The target was a cold-shock DNA-binding protein from Actinomycetes, possibly one domain of it, with the sequence: MVGTGRILRFDGVRGYGFIAPDAGGDDIFMHANDLQDEKHLFQPGTLVEFEAEESDRGPKASVVRLARRAQARPAPASPLASPSMANGRSDADDDDMCDVLTVGEFRHLLTETLIESVPTLTGGQISQIRQRLTSLAQARGWVESQ

The starting design was a 65-residue minibinder with the sequence: HRRRRGRRIRFSKFELFLQLMEIFREAMREFKEIVGPGNVEALRQLREALREILFAIEYLERRGQ

Predicted structure:
Amino acid sequence: MVGTGRILRFDGVRGYGFIAPDAGGDDIFMHANDLQDEKHLFQPGTLVEFEAEESDRGPKASVVRLARRAQARPAPASPLASPSMANGRSDADDDDMCDVLTVGEFRHLLTETLIESVPTLTGGQISQIRQRLTSLAQARGWVESQ
Amino acid sequence: HRRRRGRRIRFSKFELFLQLMEIFREAMREFKEIVGPGNVEALRQLREALREILFAIEYLERRGQ
């Protein structure tokens, strides 16, 4: 399976990361040993071409290289990703957001994100997805619930 | 020799990211049942939403470095 995608995260110290495929589907696991270019070139957001294969734990990349083709135009694109609208009011609250998430905060984040990103979901579907993610997060210990 | 060095949530940032990705992969099977396995576009959007959540969580944690 061959495709393109973007580096989601790459830990150069531990030697692994994930690719978010442009065509959709599950994130693809990758290991540094499978990179065909210099490791420092694979930064989060970098467009790559990959070959993936199925494994017991889901798809994983067997070959990953920098995409040389997307468009001749590098998309410096929009400079404005409007980060300038970072909404200054939130700057002061950024340190508060660094605290651990309670289950209520996690559920709120899930609800807002699902509504905005997947508007075709019904409220019932959102509730089911939120409940499952919350349960999994609690089982892994990174969301507290009393 | 047991060493309890603090709180229960003591994953490194990268280990937390891996744990979140495993959770999302495991949950995607149920999500296909909820939205319908043939609804490829909704599944794709859902995956993108989960990715945004991962980035938001990691952003909060990066203050720890």

The site spanned three parts of the target: a sheet bearing Tyr16, Phe18 and Phe29, flanked by charged loops; an acidic stretch from Asp95 to Val100; and helices presenting Phe106, Leu133 and Leu136 near Trp142. All structures and outcomes described here were computed, and binding was never measured. The starting design had no reliably predicted position on the target. Each variant was made from the best design up to that point, called the working design, and compared with it. All mutations were in the binder.

## Variant 1: positions 30 and 47

Glutamine was put in place of Glu30 in the first helix, and lysine in place of Arg47 in the second. Neither original residue had assignable contacts. By the score, the variant was level with the starting design, which was retained. Its placement was still uncertain, so the structure offered no explanation.

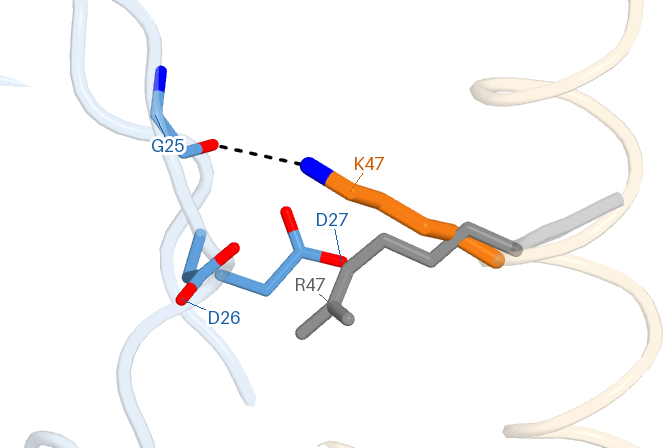
Lysine in place of Arg47 near target Gly25, Asp26 and Asp27, with the old side chain gray, the new one orange and target residues blue. Throughout, dashed lines are the polar contacts of just the one model drawn; the text follows the consensus of the predictions, so the two can differ.

## Variant 2: positions 28 and 34

This variant carried asparagine in place of both Met28 and Ile34, first-helix residues with no established partners. It was inferior by the score and was dropped. No dependable pose emerged, although asparagine is a poor helix former and may have destabilized the binder itself.

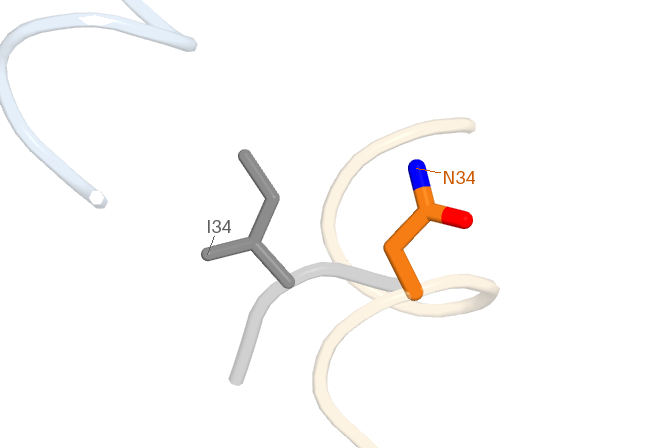
Asparagine in place of Ile34, with the old binder laid onto the new pose and no target residue near enough to draw.

## Variant 3: position 14

Tyrosine in place of Phe14 added a hydroxyl to a first-helix ring whose contacts were unknown. The score was essentially unchanged, and the starting design stayed. The binder still lacked a settled position on the target.

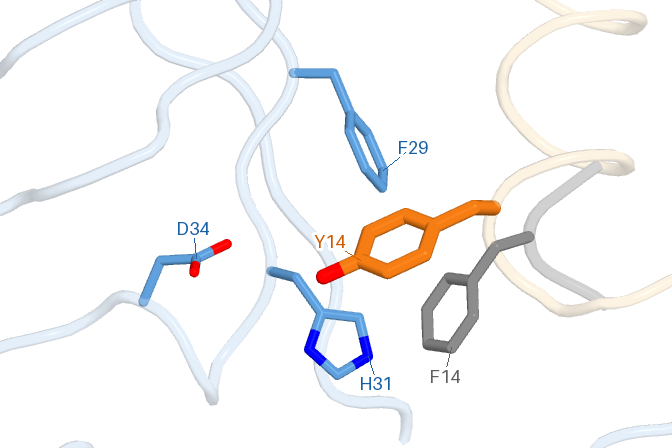
Tyrosine in place of Phe14 near target Phe29, His31 and Asp34, with the old binder laid onto the new pose.

## Variant 4: positions 14 and 52

Isoleucine in place of Phe14 was combined with alanine in place of Glu52 in the second helix, again without known contacts for either. The variant scored about the same and was not kept. Removing the ring and the charge left the pose unresolved.

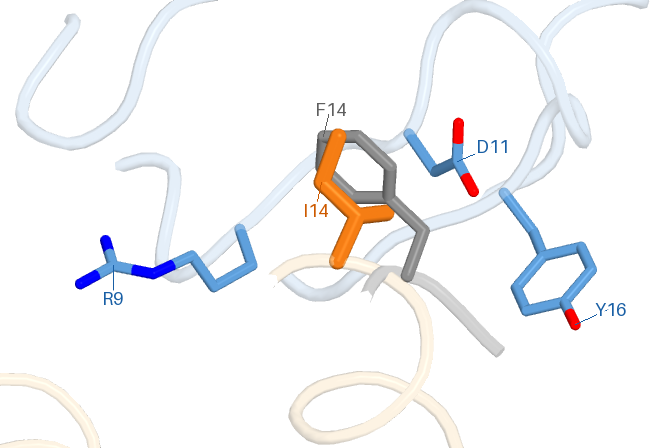
Isoleucine in place of Phe14, with target Arg9, Asp11 and Tyr16.

## Variant 5: position 11

Isoleucine was put in place of Phe11, which had no defined partner and lay in the loop between the binder's short strand and first helix. The variant was far superior by the score and became the working design.

The binder now had a well-defined pose, in which Ile11 packed against target Cys98 and formed a backbone hydrogen bond with target Asp96. That bond does not involve the side chain, so the benefit was probably indirect: a smaller aliphatic group may have let the two backbones lie together.

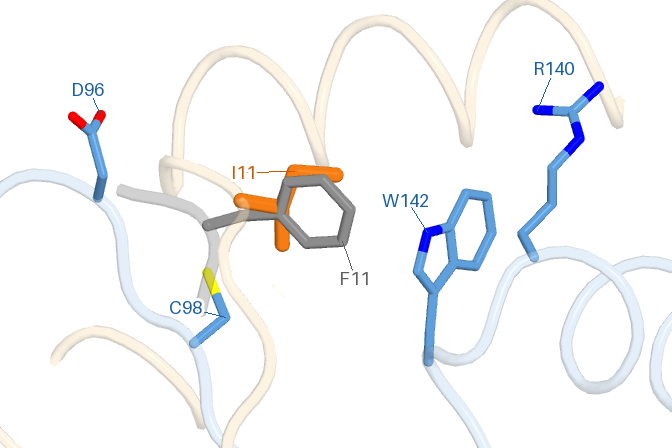
Isoleucine in place of Phe11, with target Asp96, Cys98, Arg140 and Trp142.

## Variant 6: positions 12 and 21

The mutations were tyrosine in place of Ser12, a loop residue that grazed target Asp95, Asp96 and Cys98, and asparagine in place of Met21, which rested on target Phe18 from the first helix. The result was inferior by the score and was discarded.

Tyr12 lay against target Asp96 and Met97, while Asn21 made only marginal contact. The strand pairing also slipped, with binder Ile9 bonding to target Val100 instead of Cys98. Either this slip or the lost hydrophobic packing could explain the decline.

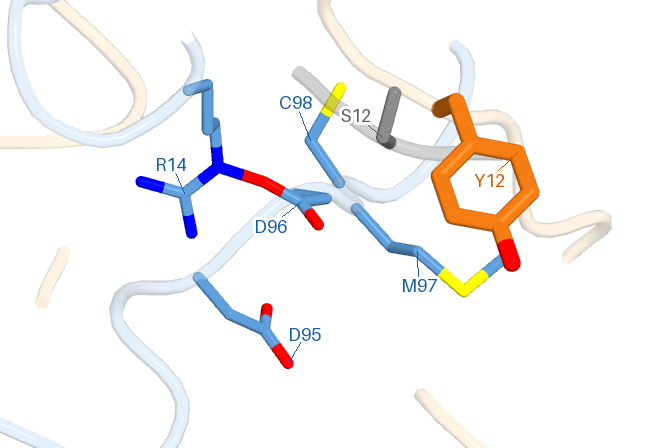
Tyrosine in place of Ser12, with target Arg14 and Asp95 through Cys98.

## Variant 7: positions 22 and 51

Serine went in place of Glu22, and glutamate in place of Arg51. These helical residues had formed salt bridges with target Arg57 and Asp27, respectively. By the score the pair was inferior, and neither was kept.

Ser22 hydrogen-bonded to target Arg140, and Glu51 met target Phe18 but sat near the negative charge of target Asp27. The pose moved and the strand pairing slipped again. Repulsion was a plausible cause, though it was not isolated.

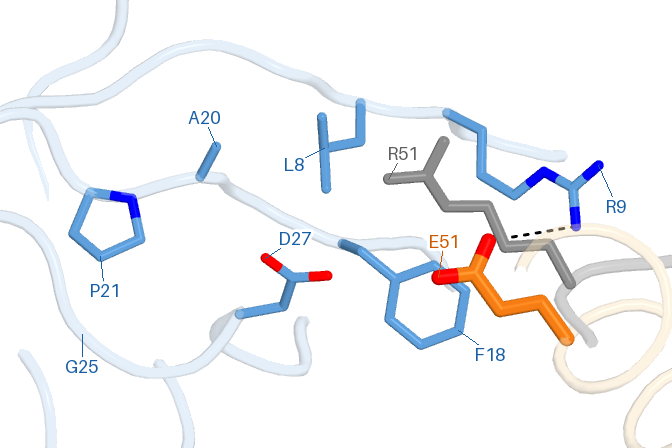
Glutamate in place of Arg51, with target Leu8, Phe18 and Asp27 among the surrounding residues.

## Variant 8: positions 24 and 61

Tyrosine was put in place of Phe24, which contacted target Leu133 from the first helix. Methionine was put in place of Glu61, which lay against target Cys98 and Asp99 from the second helix, bonding to the aspartate's backbone but close to its like charge. Far superior by the score, this variant became the working design.

The pose shifted. Tyr24 now met target Phe18 and Phe29 and hydrogen-bonded to both the backbone and side chain of target Asp27. Met61 nestled among target Cys98, Leu101 and Trp142, with a backbone bond to target Asp99. The added hydroxyl and the exchange of a repelled charge for a nonpolar chain may both have contributed.

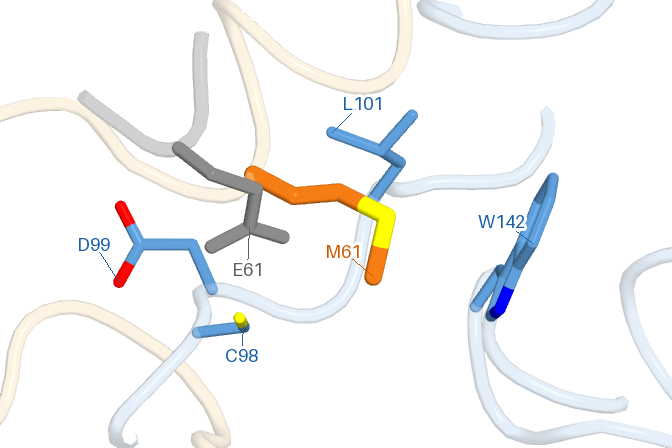
Methionine in place of Glu61 near target Cys98, Asp99, Leu101 and Trp142, with the old binder laid onto the new pose.

## Variant 9: positions 21 and 24

This variant had arginine in place of Met21, which now touched target Phe29, Arg57, Gly58 and Lys60, and phenylalanine in place of Tyr24, the partner of target Asp27. It proved far inferior by the score and was rejected.

Phe24 returned to target Leu133, and Arg21 reached target Phe18 and the Asp27 backbone. Losing the hydroxyl probably removed an anchor, while arginine may have been unsuited to a spot between two positive target residues.

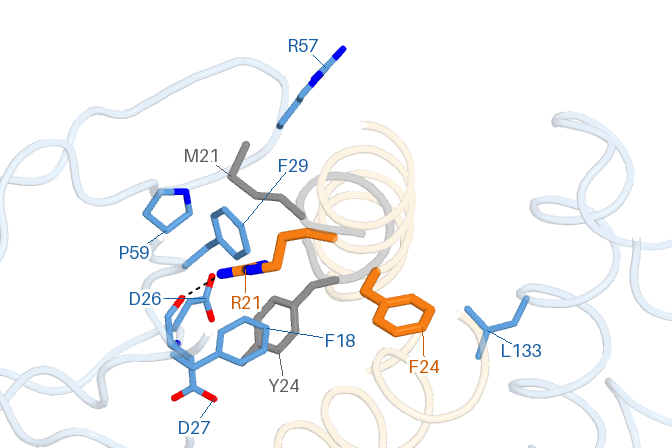
Arginine in place of Met21 and phenylalanine in place of Tyr24, with target Phe18, Asp27, Phe29, Arg57 and Leu133.

## Variant 10: position 63

Lysine was tried in place of Arg63, a residue of the C-terminal loop that formed a salt bridge with target Glu105. The score hardly moved, and the working design stood. Lys63 had no stable partner, but binder Arg3 took up target Glu105, suggesting that the original bridge was dispensable or replaceable.

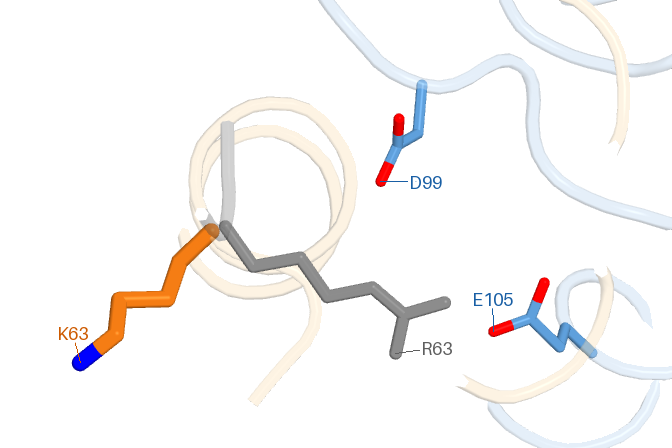
Lysine in place of Arg63, with target Asp99 and Glu105.

## Variant 11: positions 18 and 60

Lysine in place of Leu18 was paired with phenylalanine in place of Leu60. Leu18 had leaned on target Arg57 from the first helix, and Leu60 had skimmed target Asp99 and Leu101 from the second. The combination was far inferior by the score and was set aside.

Lys18 scarcely reached target Arg57, and binder Glu15 lost its salt bridge to that residue. Phe60 remained peripheral. A positive charge beside the arginine seemed the likelier cause, although the bulkier ring could also have mattered.

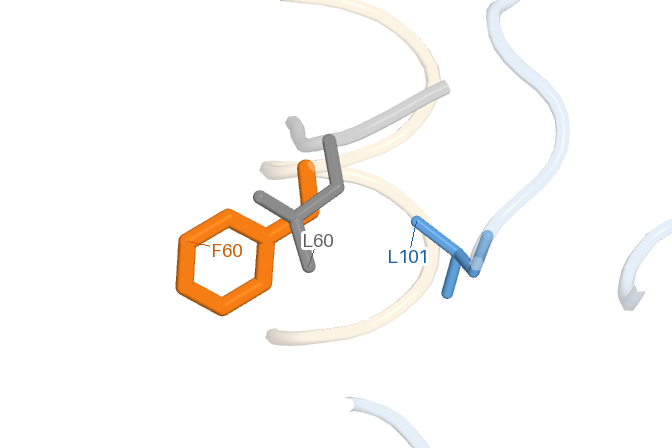
Phenylalanine in place of Leu60, beside target Leu101.

## Variant 12: positions 14 and 63

Arginine was put in place of Phe14, which now packed against target His31, and valine in place of Arg63, the partner of target Glu105. The variant scored as inferior and was not adopted.

Neither new residue held a lasting contact. Because variant 10 had given up the same salt bridge without cost, suspicion fell on the loss of the Phe14 ring, though valine was not tested alone.

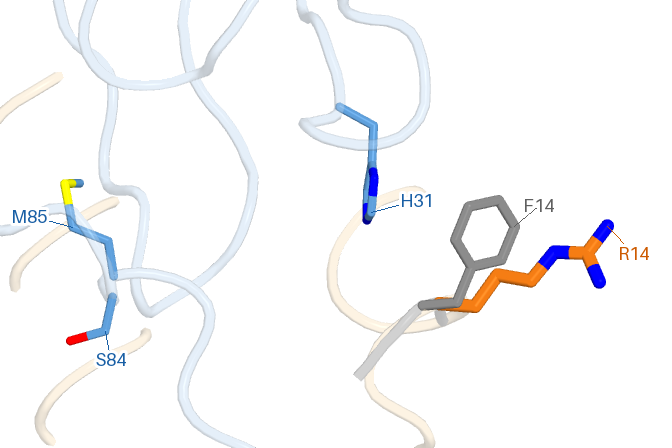
Arginine in place of Phe14, with target His31, Ser84 and Met85.

## Variant 13: positions 23 and 58

The first helix received phenylalanine in place of Ile23, which touched target Leu136, Arg140 and Trp142. The second received aspartate in place of Glu58, which formed a salt bridge with target Arg14 and a hydrogen bond with target Tyr16. This variant was superior by the score, and both mutations entered the working design.

Phe23 lay against target Leu133, Leu136, Ala137 and Trp142, while Asp58 preserved the glutamate's interactions. Binder Leu54 also gained contact with target Phe18 and Phe29. The ring may have filled the hydrophobic patch more fully, and the shorter acid may have drawn the second helix toward the sheet.

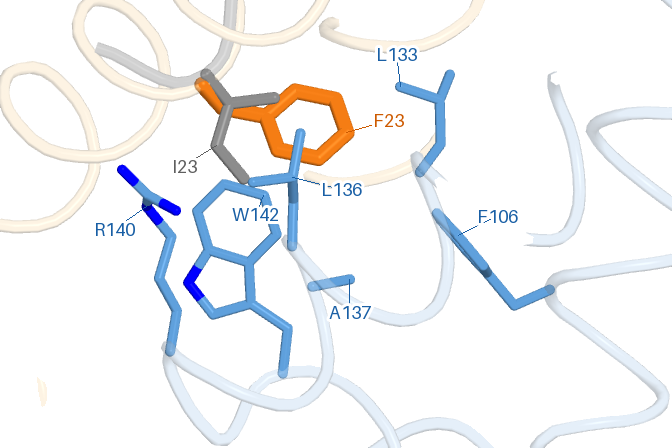
Phenylalanine in place of Ile23, with target Phe106, Leu133, Leu136, Ala137, Arg140 and Trp142.

## Variant 14: positions 15 and 57

Lysine went in place of Glu15, the first-helix salt-bridge partner of target Arg57, and glutamate in place of Ile57, which met target Phe106 and Trp142 from the second helix. By the score the variant was far inferior, and it was dropped.

Neither replacement engaged the target consistently, and binder Met21 lost some of its packing. A reversed charge facing arginine and a carboxylate facing aromatic rings would both be expected to weaken binding.

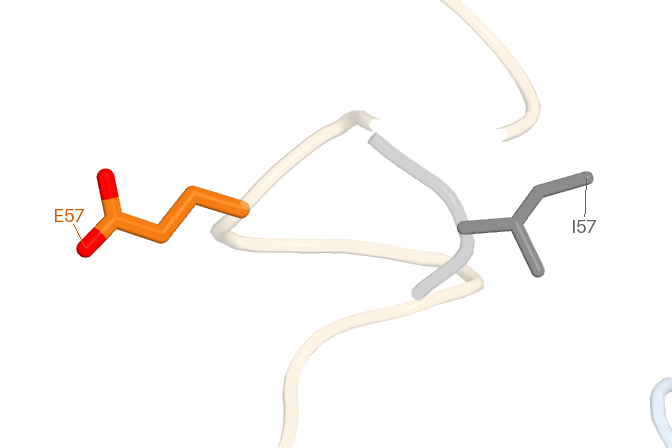
Glutamate in place of Ile57, with the old binder laid onto the new pose and no target residue within drawing distance.

## Variant 15: positions 22 and 65

Leucine was put in place of Glu22, which formed salt bridges with target Arg57 and Arg140, and arginine in place of the terminal Gln65, which touched target Asp95. The variant was comparable by the score and was not carried forward.

Leu22 still rested on target Arg57, and Arg65 paired with target Asp94 and Asp95, so gains may have offset losses. The Glu15 salt bridge also disappeared, hinting that Ile57 had been the greater loss in variant 14.

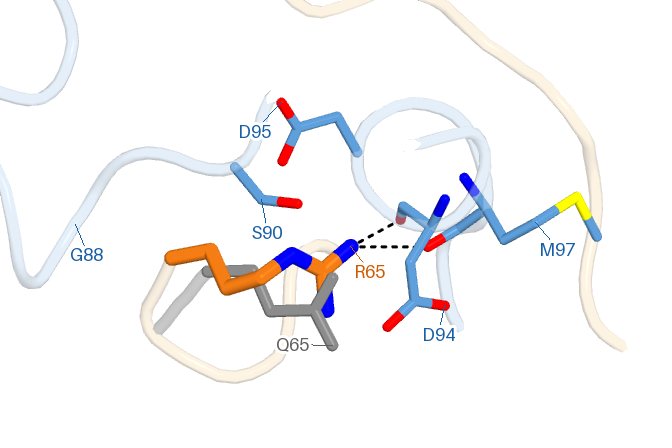
Arginine in place of Gln65, with target Ser90, Asp94, Asp95 and Met97.

## Variant 16: positions 26 and 55

Tryptophan in place of Glu26 came with asparagine in place of Phe55. Glu26, in the first helix, had touched target Leu136 and paired with target Arg140, while Phe55, in the second, had covered target Arg9, Asp11, Tyr16 and Phe18. The outcome was far inferior by the score, leaving the working design unchanged.

Trp26 kept the leucine contact without the salt bridge, and Asn55 only brushed target Arg9. A small amide probably could not replace a ring on this aromatic face, though the lost bridge may have added to the cost.

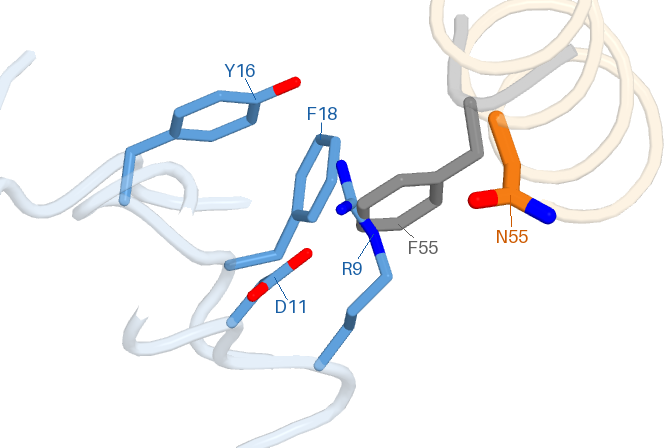
Asparagine in place of Phe55, with target Arg9, Asp11, Tyr16 and Phe18.

## Variant 17: positions 9 and 11

This variant carried arginine in place of Ile9 in the strand and leucine in place of Ile11. Their backbones had bonded to target Cys98 and Asp96, respectively, and Ile9 had also touched target Val100. The score showed no real difference, so both isoleucines stayed.

These contacts all survived. The arginine added a hydrogen bond to the backbone of target Arg140, and the leucine touched target Cys98. Pairing through the main chain probably explained the tolerance.

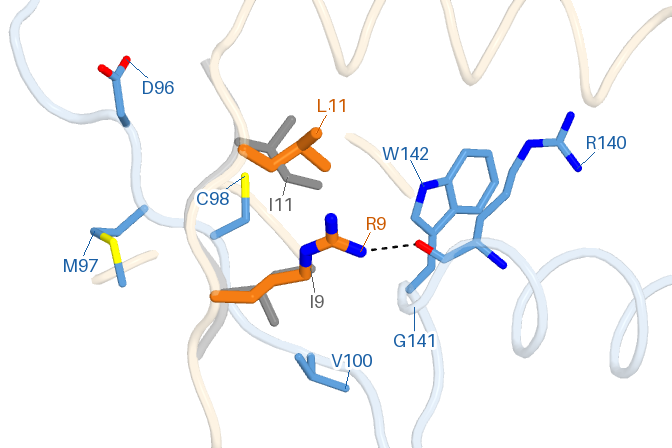
Arginine in place of Ile9 and leucine in place of Ile11, with target Asp96, Cys98, Val100 and Arg140.

## Variant 18: positions 14 and 33

Tyrosine was again put in place of Phe14, the neighbor of target His31, this time with lysine in place of Glu33, which paired with target Arg132 from the first helix. Neither superior nor inferior by the score, the variant was not retained.

Tyr14 preserved the histidine contact, and Lys33 found no regular partner. Either ring apparently served, and the Glu33 salt bridge seemed to contribute little.

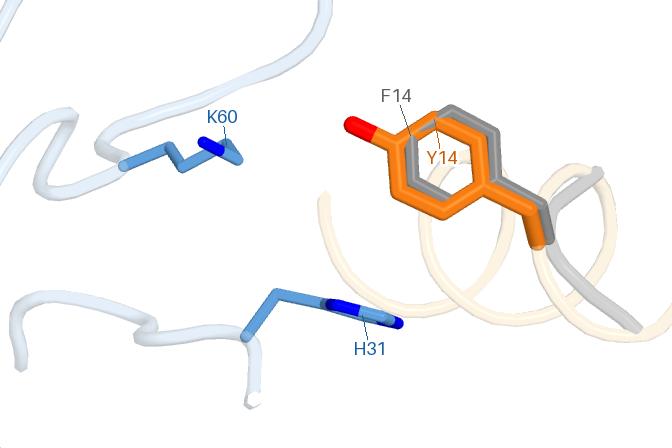
Tyrosine in place of Phe14, with target His31 and Lys60.

## Variant 19: positions 8 and 27

Leucine went in place of Arg8, a strand residue that bonded to the backbone of target Met97 and paired with target Asp99. Glycine went in place of Ala27, which touched target Leu133 from the first helix. The variant roughly matched the working design by the score and did not replace it.

Leu8 lay against target Met97 and Asp99 without the polar bonds, and Gly27 made only glancing contact with target Leu133 and Leu136. Neither original side chain appeared essential.

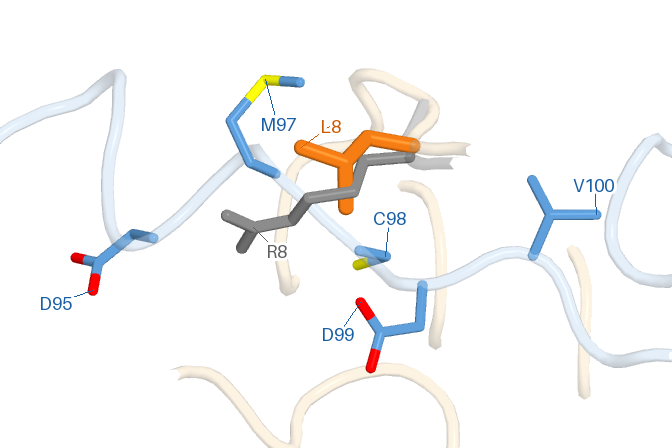
Leucine in place of Arg8, with target Asp95, Met97, Cys98, Asp99 and Val100.

## The best design

Variant 13 was the best overall and far superior to the starting design by the score. It carried isoleucine in place of Phe11, phenylalanine in place of Ile23, tyrosine in place of Phe24, aspartate in place of Glu58 and methionine in place of Glu61.

Its sequence was: HRRRRGRRIRISKFELFLQLMEFYREAMREFKEIVGPGNVEALRQLREALREILFAIDYLMRRGQ

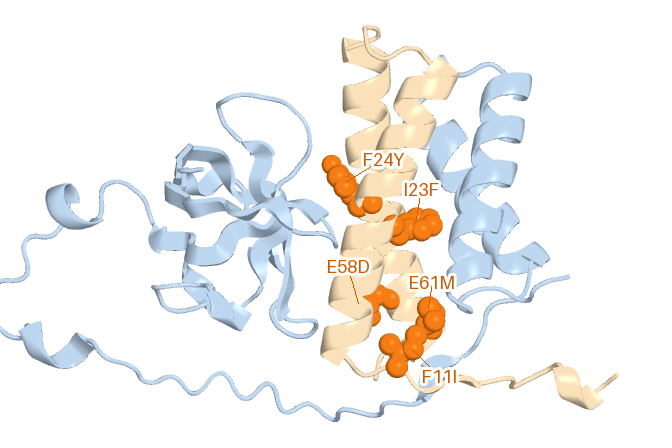
The whole final complex, with the target pale blue, the binder pale orange and the side chains that differ from the start as orange spheres.

## What the predictions favored

The predictions favored a short binder strand paired through its backbone with target Asp96, Cys98 and Val100, with an aliphatic residue at position 11. Isoleucine there was the only gain traced to a single mutation, so the remaining preferences were inferred mostly from paired mutations and modelled contacts.

Against the target's sheet, the favored binder residues were a tyrosine at 24 able to hydrogen-bond to target Asp27, aromatic rings at 14 and 55, and nonpolar chains at 18 and 21 beside target Arg57. Around target Trp142, they were the hydrophobic Phe23, Ile57 and Met61. Complementary charges bordered these patches, with Arg51 facing target Asp27, an acid at 58 facing target Arg14, and Glu26 facing target Arg140. Salt bridges from binder positions 8, 33 and 63 appeared less important.

The predictions argued against small polar residues at the main packing positions, charges on the hydrophobic patches, positive side chains near target Arg57, and negative ones near target Asp27 or Asp99.